Nanobody substitutions against a bacterial SGNH hydrolase-type esterase

The target is a bacterial protein containing an SGNH hydrolase-type esterase domain, and the sequence used may be just one domain of it. The site is a helical face with both hydrophobic and charged side chains, together with the nearby ends of the chain. All structures and binding effects here are computed, and none is measured.

Target sequence: MDKIVKLIKESNPQAKIVFVATISPNKSLYALRQVELSKEKRVQWANERIAYIKNHIKYAKDHHIPLVNVYEKSLDEKRDGQIKYISETDYIHPSPKGIYLISEEIAKFIFENNILN

Starting nanobody: QVQLQESGGGLVQAGGSLRLSCAASGSISRFFILGWYRQAPGKQRELVAVIVGRVTRYADSVKGRFTISRDNAKNTVYLQMDSLRPEDTAVYYCNAQDLDEGPSNYWGQGTQVTVSS

The predicted pose of the binder on its target:
């Protein structure tokens, strides 16, 4: 799930948009209990989700859009999505720890880049 | 749509305390990002403190002295300012932003804080 954070100054036509690249799915668990998938299909679906996230990261870099890259922070040593950041109810959405990671990275970004000014 | 109104500013001696309030005309529970900024004469407006979701962060110059909080039931954001210094003298503004579609970046009118030596 990717979010576009819009920071708009009403008195200034230069609207600021910040992309937030969300947590990575886990390739073994993606959509478990939501959709019945073979092991191979589950990996394929997770990879399609990852490609979607990476396309937004590339788009932000190519267009010089400020980016909060939570995706990279969410990976384990094998570059798969860490299970602690993923909801155990659907294996798609962020867990409470995942939401906290996203919030922490946004907060750091705001201070480092003075985005709300 | 949503109006923010700061209060609680005033004149205080160095070492003293003030508590700023920012009352919203509607529910603040929808705002993912809440913040306090300040602007001293002749200076750029600077971020003082922010809440993103459940995460708080502070400017280095106020860490340990200032505390941001929210009370969703009262639709109010607070800035508790302790151990005040003359360099904290500024107009303080609250800011609210959500991540949903549409214009959702709201500013108050500001409240003056003056710290005498």
């Amino acid at each position: 799930m990717d979010k576009i954070v819009k920071l708009i100054k009403e008195s200034n036509p230069q609207a600021k948009i910040v992309f937030v690249a969300t947590i990575s799915p886990n390739k073994s668990l993606y959509a478990l209990r939501q959709v019945e998938l073979s092991k191979e299909k589950r990996v394929q679906w997770a990879n399609e989700r990852i490609a979607y996230i990476k396309n937004h990261i590339k788009y932000a870099k190519d267009h010089h859009i400020p980016l909060v890259n939570v995706y990279e922070k969410s990976l384990d040593e094998k570059r798969d999505g860490q299970i602690k950041y993923i909801s155990e109810t659907d294996y798609i959405h962020p867990s409470p720890k995942g939401i906290y990671l996203i919030s922490e990275e946004i907060a750091k970004f705001i201070f480092e880049n003075n985005i709300l000014n | 749509q949503v109006q923010l109104q700061e209060s609680g500013g005033g004149l205080v001696q160095a070492g003293g305390s003030l508590r700023l309030s920012c009352a919203a005309s509607g529910s603040i529970s929808r705002f993912f990002i809440l913040g306090w900024y300040r602007q001293a004469p002749g200076k750029q407006r600077e971020l003082v403190a922010v809440i993103v979701g459940r995460v708080t962060r502070y400017a280095d110059s106020v860490k340990g002295r200032f505390t941001i909080s929210r009370d969703n039931a009262k639709n109010t954001v607070y800035l508790q300012m302790d151990s005040l210094r003359p360099e904290d003298t500024a107009v303080y503004y609250c800011n609210a932003q959500d991540l949903d579609e549409g214009p959702s970046n709201y500013w108050g009118q500001g409240t003056q804080v003056t710290v005498s030596s």

Numbering is sequential along each chain, not by an antibody scheme. At the start, binder V52 and V55 in CDR2 lie along the target helix between Y100 and A107, and binder R57 forms a salt bridge with target E104. Binder L47 and V50 meet target F111, I33 in CDR1 meets target I110, and L99 in CDR3 reaches target V5. Every substitution is made in the binder, and each step is compared with the parent sequence, the best design up to that point.

The first step, I28L, R54T, T56I and N105E, is expected to improve binding. R54 has no stable contact, whereas T54 makes a backbone hydrogen bond to target S103. Binder F32 also settles against target I102, S103 and I106, while R57 leaves target A107 and K108. L28 and I56 make no lasting contact, and E105, like N105, only grazes target I8. A closer fit to the helix may explain the gain, though no single substitution can be credited. All four enter the parent sequence.

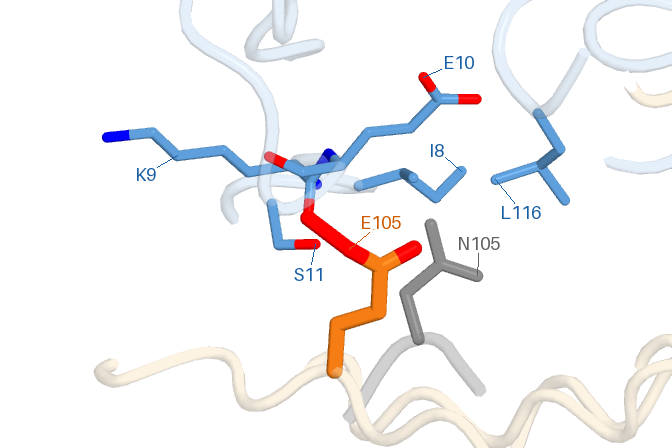
N105E near target I8, K9 and E10, with the old side chain in gray, the new one in orange and target residues in blue. Dashes in these pictures mark polar contacts in a single prediction; only those that persist from model to model count as bonds in the text.

V55Y, L99R and E101D may render the binder far less potent than the parent sequence, and the model cannot place the variant reliably. In the parent, V55 fits against target Y100, S103 and E104, L99 rests on target V5, and E101 has no stable contact. Tyrosine may be too bulky for the first spot, and arginine brings charge to a hydrophobic contact. The parent stays.

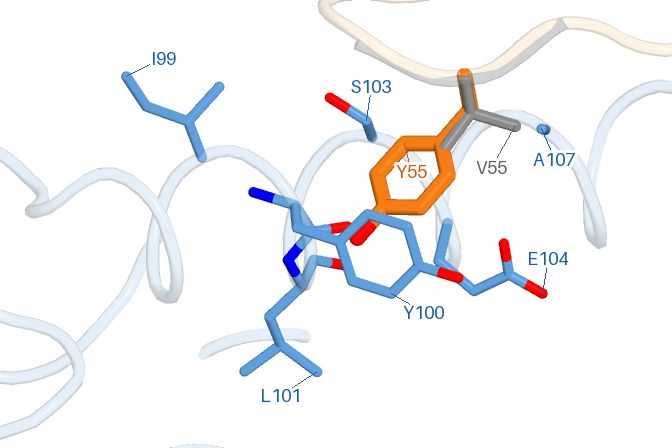
V55Y laid onto the earlier pose, beside target Y100, S103 and E104.

The predicted takeaway for G53A, R57L and A59G is that binding deteriorates. Leucine at 57 lies against target A107, K108 and F111 but cannot form the salt bridge with E104. Positions 53 and 59 still only skim target S103 and F111, respectively. The binder shifts: its L47 gains target I110, but F32 loses target I102 and S103, and V52 loses a backbone hydrogen bond to S103. The new hydrophobic contacts apparently fail to repay these losses, and the set is dropped.

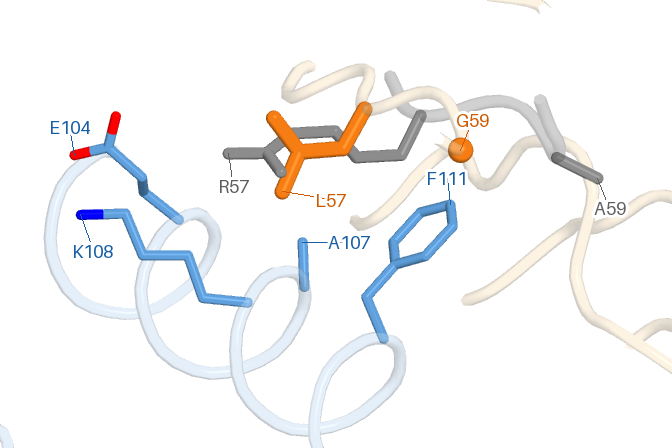
R57L and A59G with target E104, A107, K108 and F111.

F32Y, T54L and R57H are likely a large setback, with no dependable binding geometry. They add a hydroxyl to the ring that sits by target I102 and I106, enlarge the residue bonded to target S103, and put a shorter, mostly neutral side chain opposite target E104. Any of these could be responsible, and none is kept.

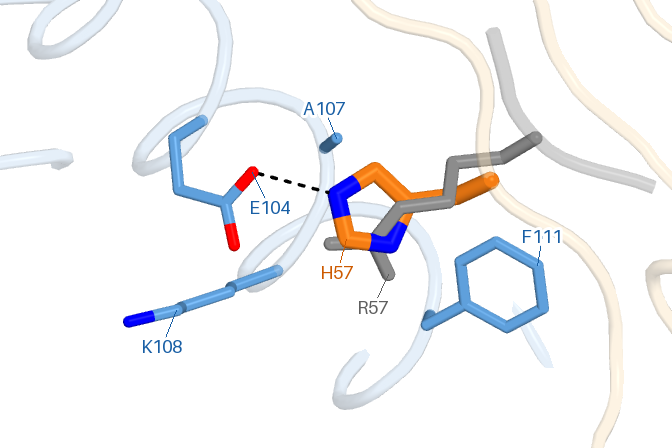
R57H near target E104, A107, K108 and F111.

Should V52S be made, predicted recognition of the target will deteriorate sharply. Binder V52 nestles among target S103, I106 and A107, and with serine no credible complex emerges. This substitution stands alone, so the loss belongs to position 52. Serine retains a backbone for hydrogen bonding, which suggests that the missing piece is valine's branched hydrophobic side chain. Valine stays.

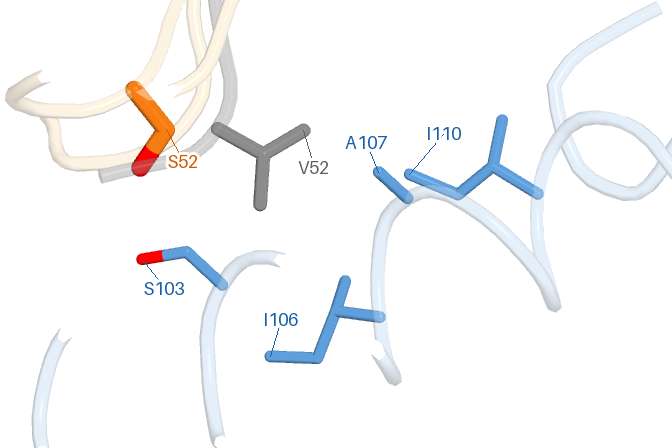
V52S laid onto the earlier pose, facing target S103, I106 and A107.

T54E, V55E and R57N are expected to weaken binding greatly, and the variant's placement is uncertain. The parent's T54 and V55 sit by target S103, with V55 and R57 both contacting target E104. Adding two acids while removing the arginine plausibly turns attraction to that glutamate into repulsion. The set is discarded.

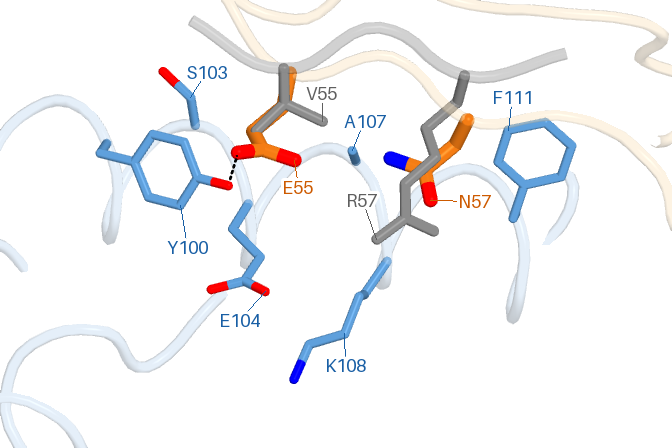
V55E and R57N with target Y100, S103, E104 and F111.

V50A, G53S, L99M and P103L may leave the binder much less potent, with no trustworthy modelled complex. In the parent, V50 meets target F111, G53 lies just off S103, L99 meets V5, and P103 meets K6. Alanine offers the aromatic ring less surface, and removing a glycine and a proline alters the backbone preferences of two loops. The causes cannot be separated, and the parent is unchanged.

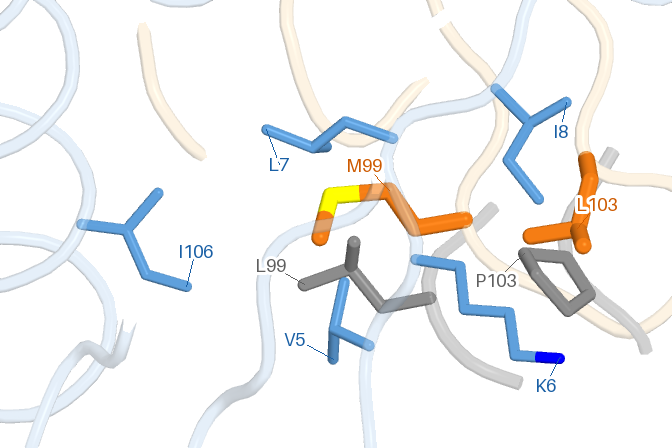
L99M and P103L near target V5, K6, L7 and I106.

For V50L, V55Q and R57Y, the computed takeaway is a steep loss of binding, without a well-defined orientation. Leucine and tyrosine replace two residues that contact target F111 and could crowd it. Tyrosine also gives up the charge pairing with target E104, while glutamine puts a polar group where V55 meets target Y100. None carries forward.

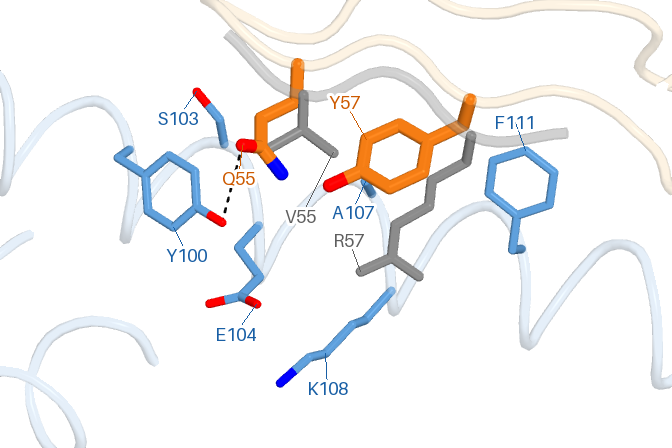
V55Q and R57Y beside target Y100, E104 and F111.

V52Q, R57S and D100L are likely a major setback, and the model finds no convincing fit. Glutamine is longer than valine and, like the serine tried earlier, polar, so it probably suits target I106 and A107 poorly. S57 cannot supply the salt bridge to target E104, and binder D100 has no stable contact to lose. The parent is retained.

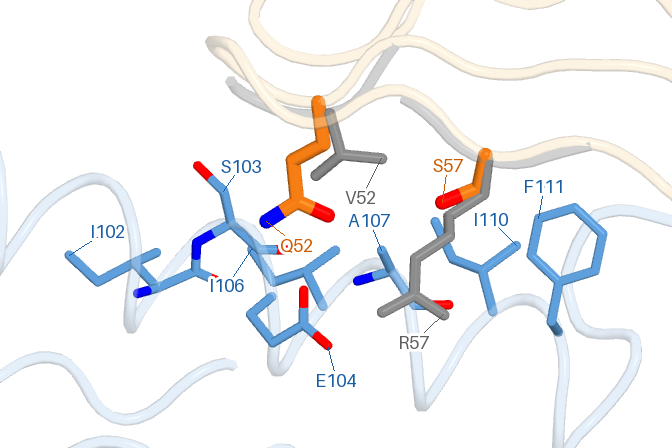
V52Q and R57S laid onto the earlier pose, with target S103, E104, I106, A107 and F111.

Should D100G be made alone, modelled recognition will decline. The aspartate holds no target residue, and the glycine only brushes target I4 and V5. These contacts do not explain the loss, although a more flexible CDR3 might contribute. The variant is set aside.

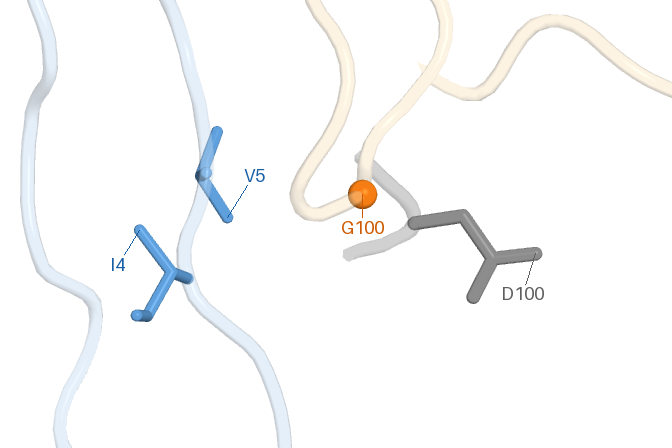
D100G near target I4 and V5.

G53A, Q97Y, L99E and E101D are expected to weaken binding severely, leaving the complex unresolved. Glutamate puts a charge where L99 meets target V5, and tyrosine adds bulk where Q97 lightly touches target L7 and L116. Alanine adds a methyl group near target S103, and position 101 has no stable contact beforehand. The charge at 99 is one plausible cause among several, and the parent stands.

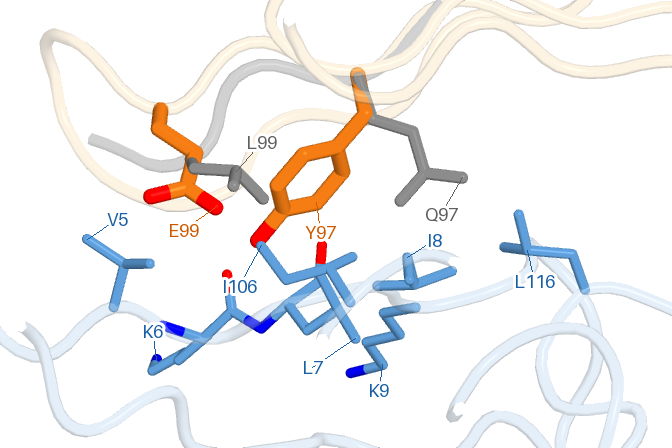
L99E and Q97Y laid onto the earlier pose, near target V5, L7 and L116.

I33V, G53S, E101D and P103R may make the binder less potent than the parent sequence. V33 sits more firmly on target I110 and S53 skims target I99 and S103, while D101 remains unengaged. R103 trades proline's contact with target K6 for a glancing one with K9. The binder moves, and R57 gains target A107, but F32 loses target I102 and S103 and V52 loses its hydrogen bond. This loosening at the helix may outweigh the gains, and the set is dropped.

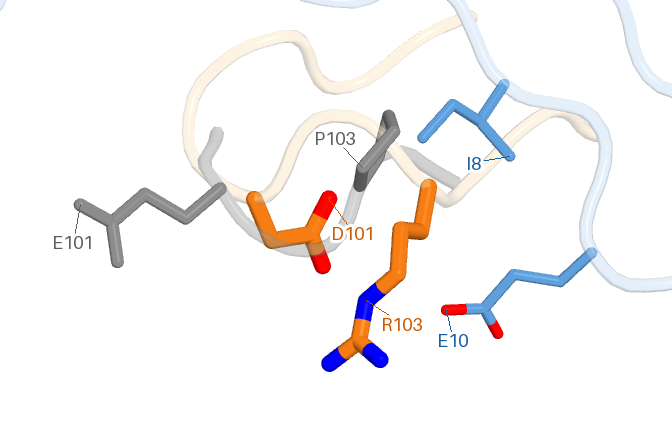
P103R and E101D with target I8 and E10, with the old binder laid onto the new pose.

The predicted takeaway for I33V, G53S, E101G and E105D is that binding falls steeply. D105 gains contact with target K9, V33 and S53 touch the helix only lightly, and G101 has no lasting partner. Binder R57 picks up target A107 and K108, but F32 again leaves target I102 and S103, and T54 loses its bond to S103. A side chain at 53 may disturb this region, though the contacts do not explain the size of the drop. Nothing is kept.

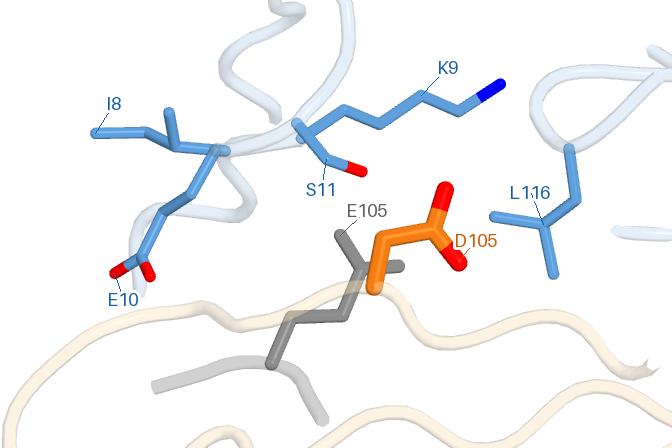
E105D near target I8, K9 and E10.

D98E, D100G and G102N are likely an improvement. None of the old residues has a stable contact, nor do E98 and N102. G100, however, now forms a backbone-to-backbone hydrogen bond with target K3, and binder E101 gains a hydrogen bond to target Y52. Since D100G alone is predicted to hurt, its neighbors presumably help shape CDR3 so that it can pair with the target's N-terminal strand. All three join the parent sequence.

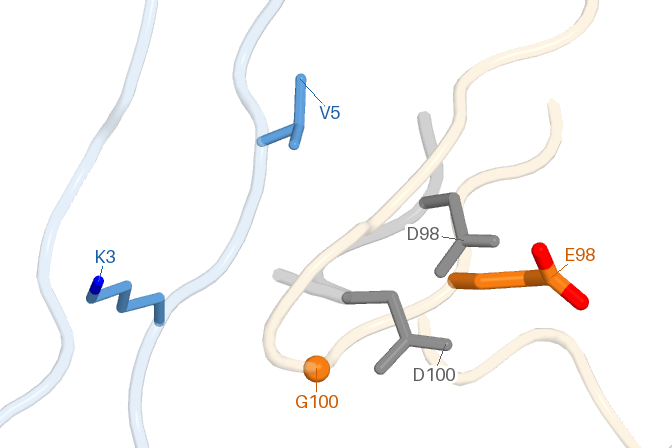
D100G and D98E beside target K3 and V5.

Should G100S, P103L and E105Q be made, computed recognition will deteriorate. S100 lacks the backbone bond to target K3, and L103 contacts target V18 in place of proline's I4 and V5. Binder L99 loses target I4, and E101 loses target Y52. Q105 now grazes target L116 and binder R45 bonds to target N117, apparently too little to compensate. Glycine and proline may be what lets the loop follow the strand, and the parent keeps both.

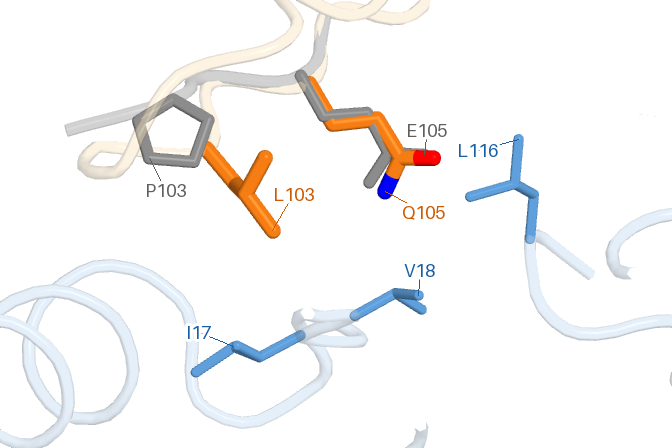
P103L and E105Q with target I17, V18 and L116, with the old binder laid onto the new pose.

L99M on its own is expected to improve binding. Leucine contacts target I4, whereas methionine reaches target D2, I4, V20 and I106. Its longer, flexible side chain seems to fill a largely hydrophobic space between strands and helix. Its earlier poor showing may reflect the accompanying substitutions or the different CDR3. M99 enters the parent sequence.

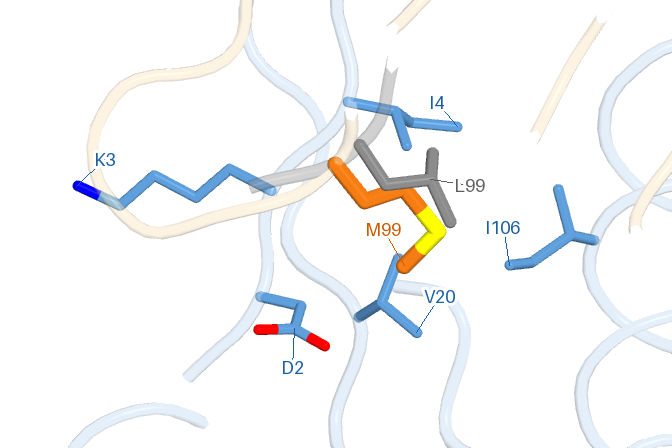
L99M among target D2, I4, V20 and I106.

G53D, M99L, P103G and E105S may render the binder less potent. L99 contacts only target V5, G103 gives up proline's hold on target K3, I4 and V5, and S105 loses glutamate's light contacts from target V5 to I8. D53 skims target I99 and S103. As the binder shifts, F32 trades target I102 and I106 for M1, R57 gains target K108, and V52 loses its hydrogen bond. Both strand and helix appear less well held, and the parent stays.

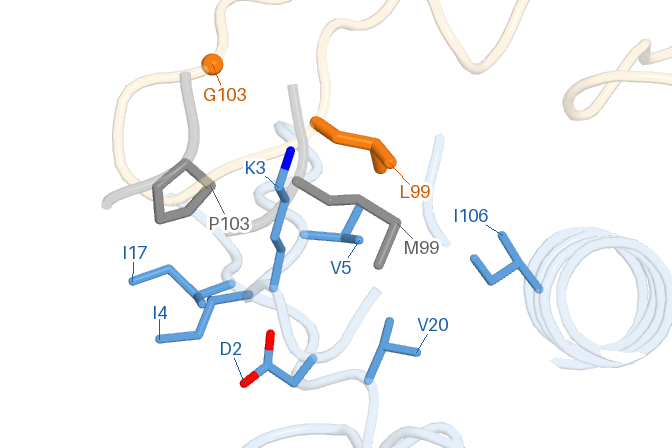
M99L and P103G with target K3, I4, V5, V20 and I106.

The best design overall carries I28L, R54T, T56I, D98E, L99M, D100G, G102N and N105E. It is predicted to bind far better than the starting nanobody, with a confidently modelled interface.

Final nanobody: QVQLQESGGGLVQAGGSLRLSCAASGSLSRFFILGWYRQAPGKQRELVAVIVGTVIRYADSVKGRFTISRDNAKNTVYLQMDSLRPEDTAVYYCNAQEMGENPSEYWGQGTQVTVSS

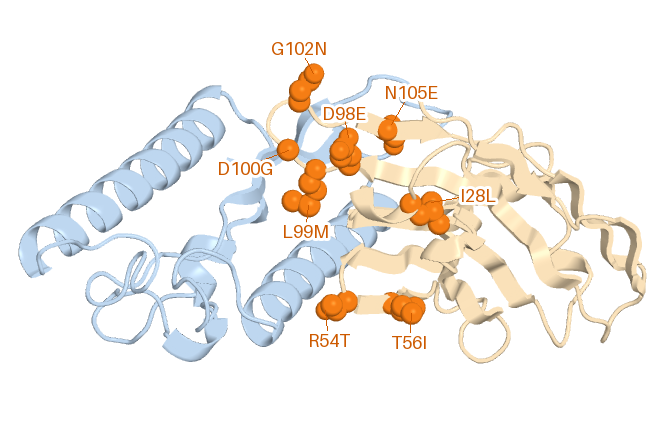
The whole final complex, with the target in pale blue, the binder in pale orange and side chains that differ from the start as orange spheres.

The predictions favor a binder that holds both the target's helix and its N-terminal strand. On the helix, they favor compact hydrophobic side chains at binder 50, 52 and 55, with the clearest evidence for V52. Binder F32 covers target I102 and I106, I33 meets target I4 and I110, and L47 joins V50 at target F111. Binder V52 and T54 make backbone hydrogen bonds to target S103, and R57 supplies a positive charge for target E104.

At the strand, the predictions favor a long, flexible hydrophobic residue at binder 99, and G100 in the company of E98 and N102, bonded to the backbone of target K3. Binder P103 lies along target K3 to V5, Q97 bonds to the backbone of target V5, and E101 bonds to target Y52.

They disfavor polar residues at binder 52. On weaker evidence, since these changes always come with others, they also disfavor any side chain at 53, bulky or polar residues at 55, charge at 99, and the loss of R57 or P103.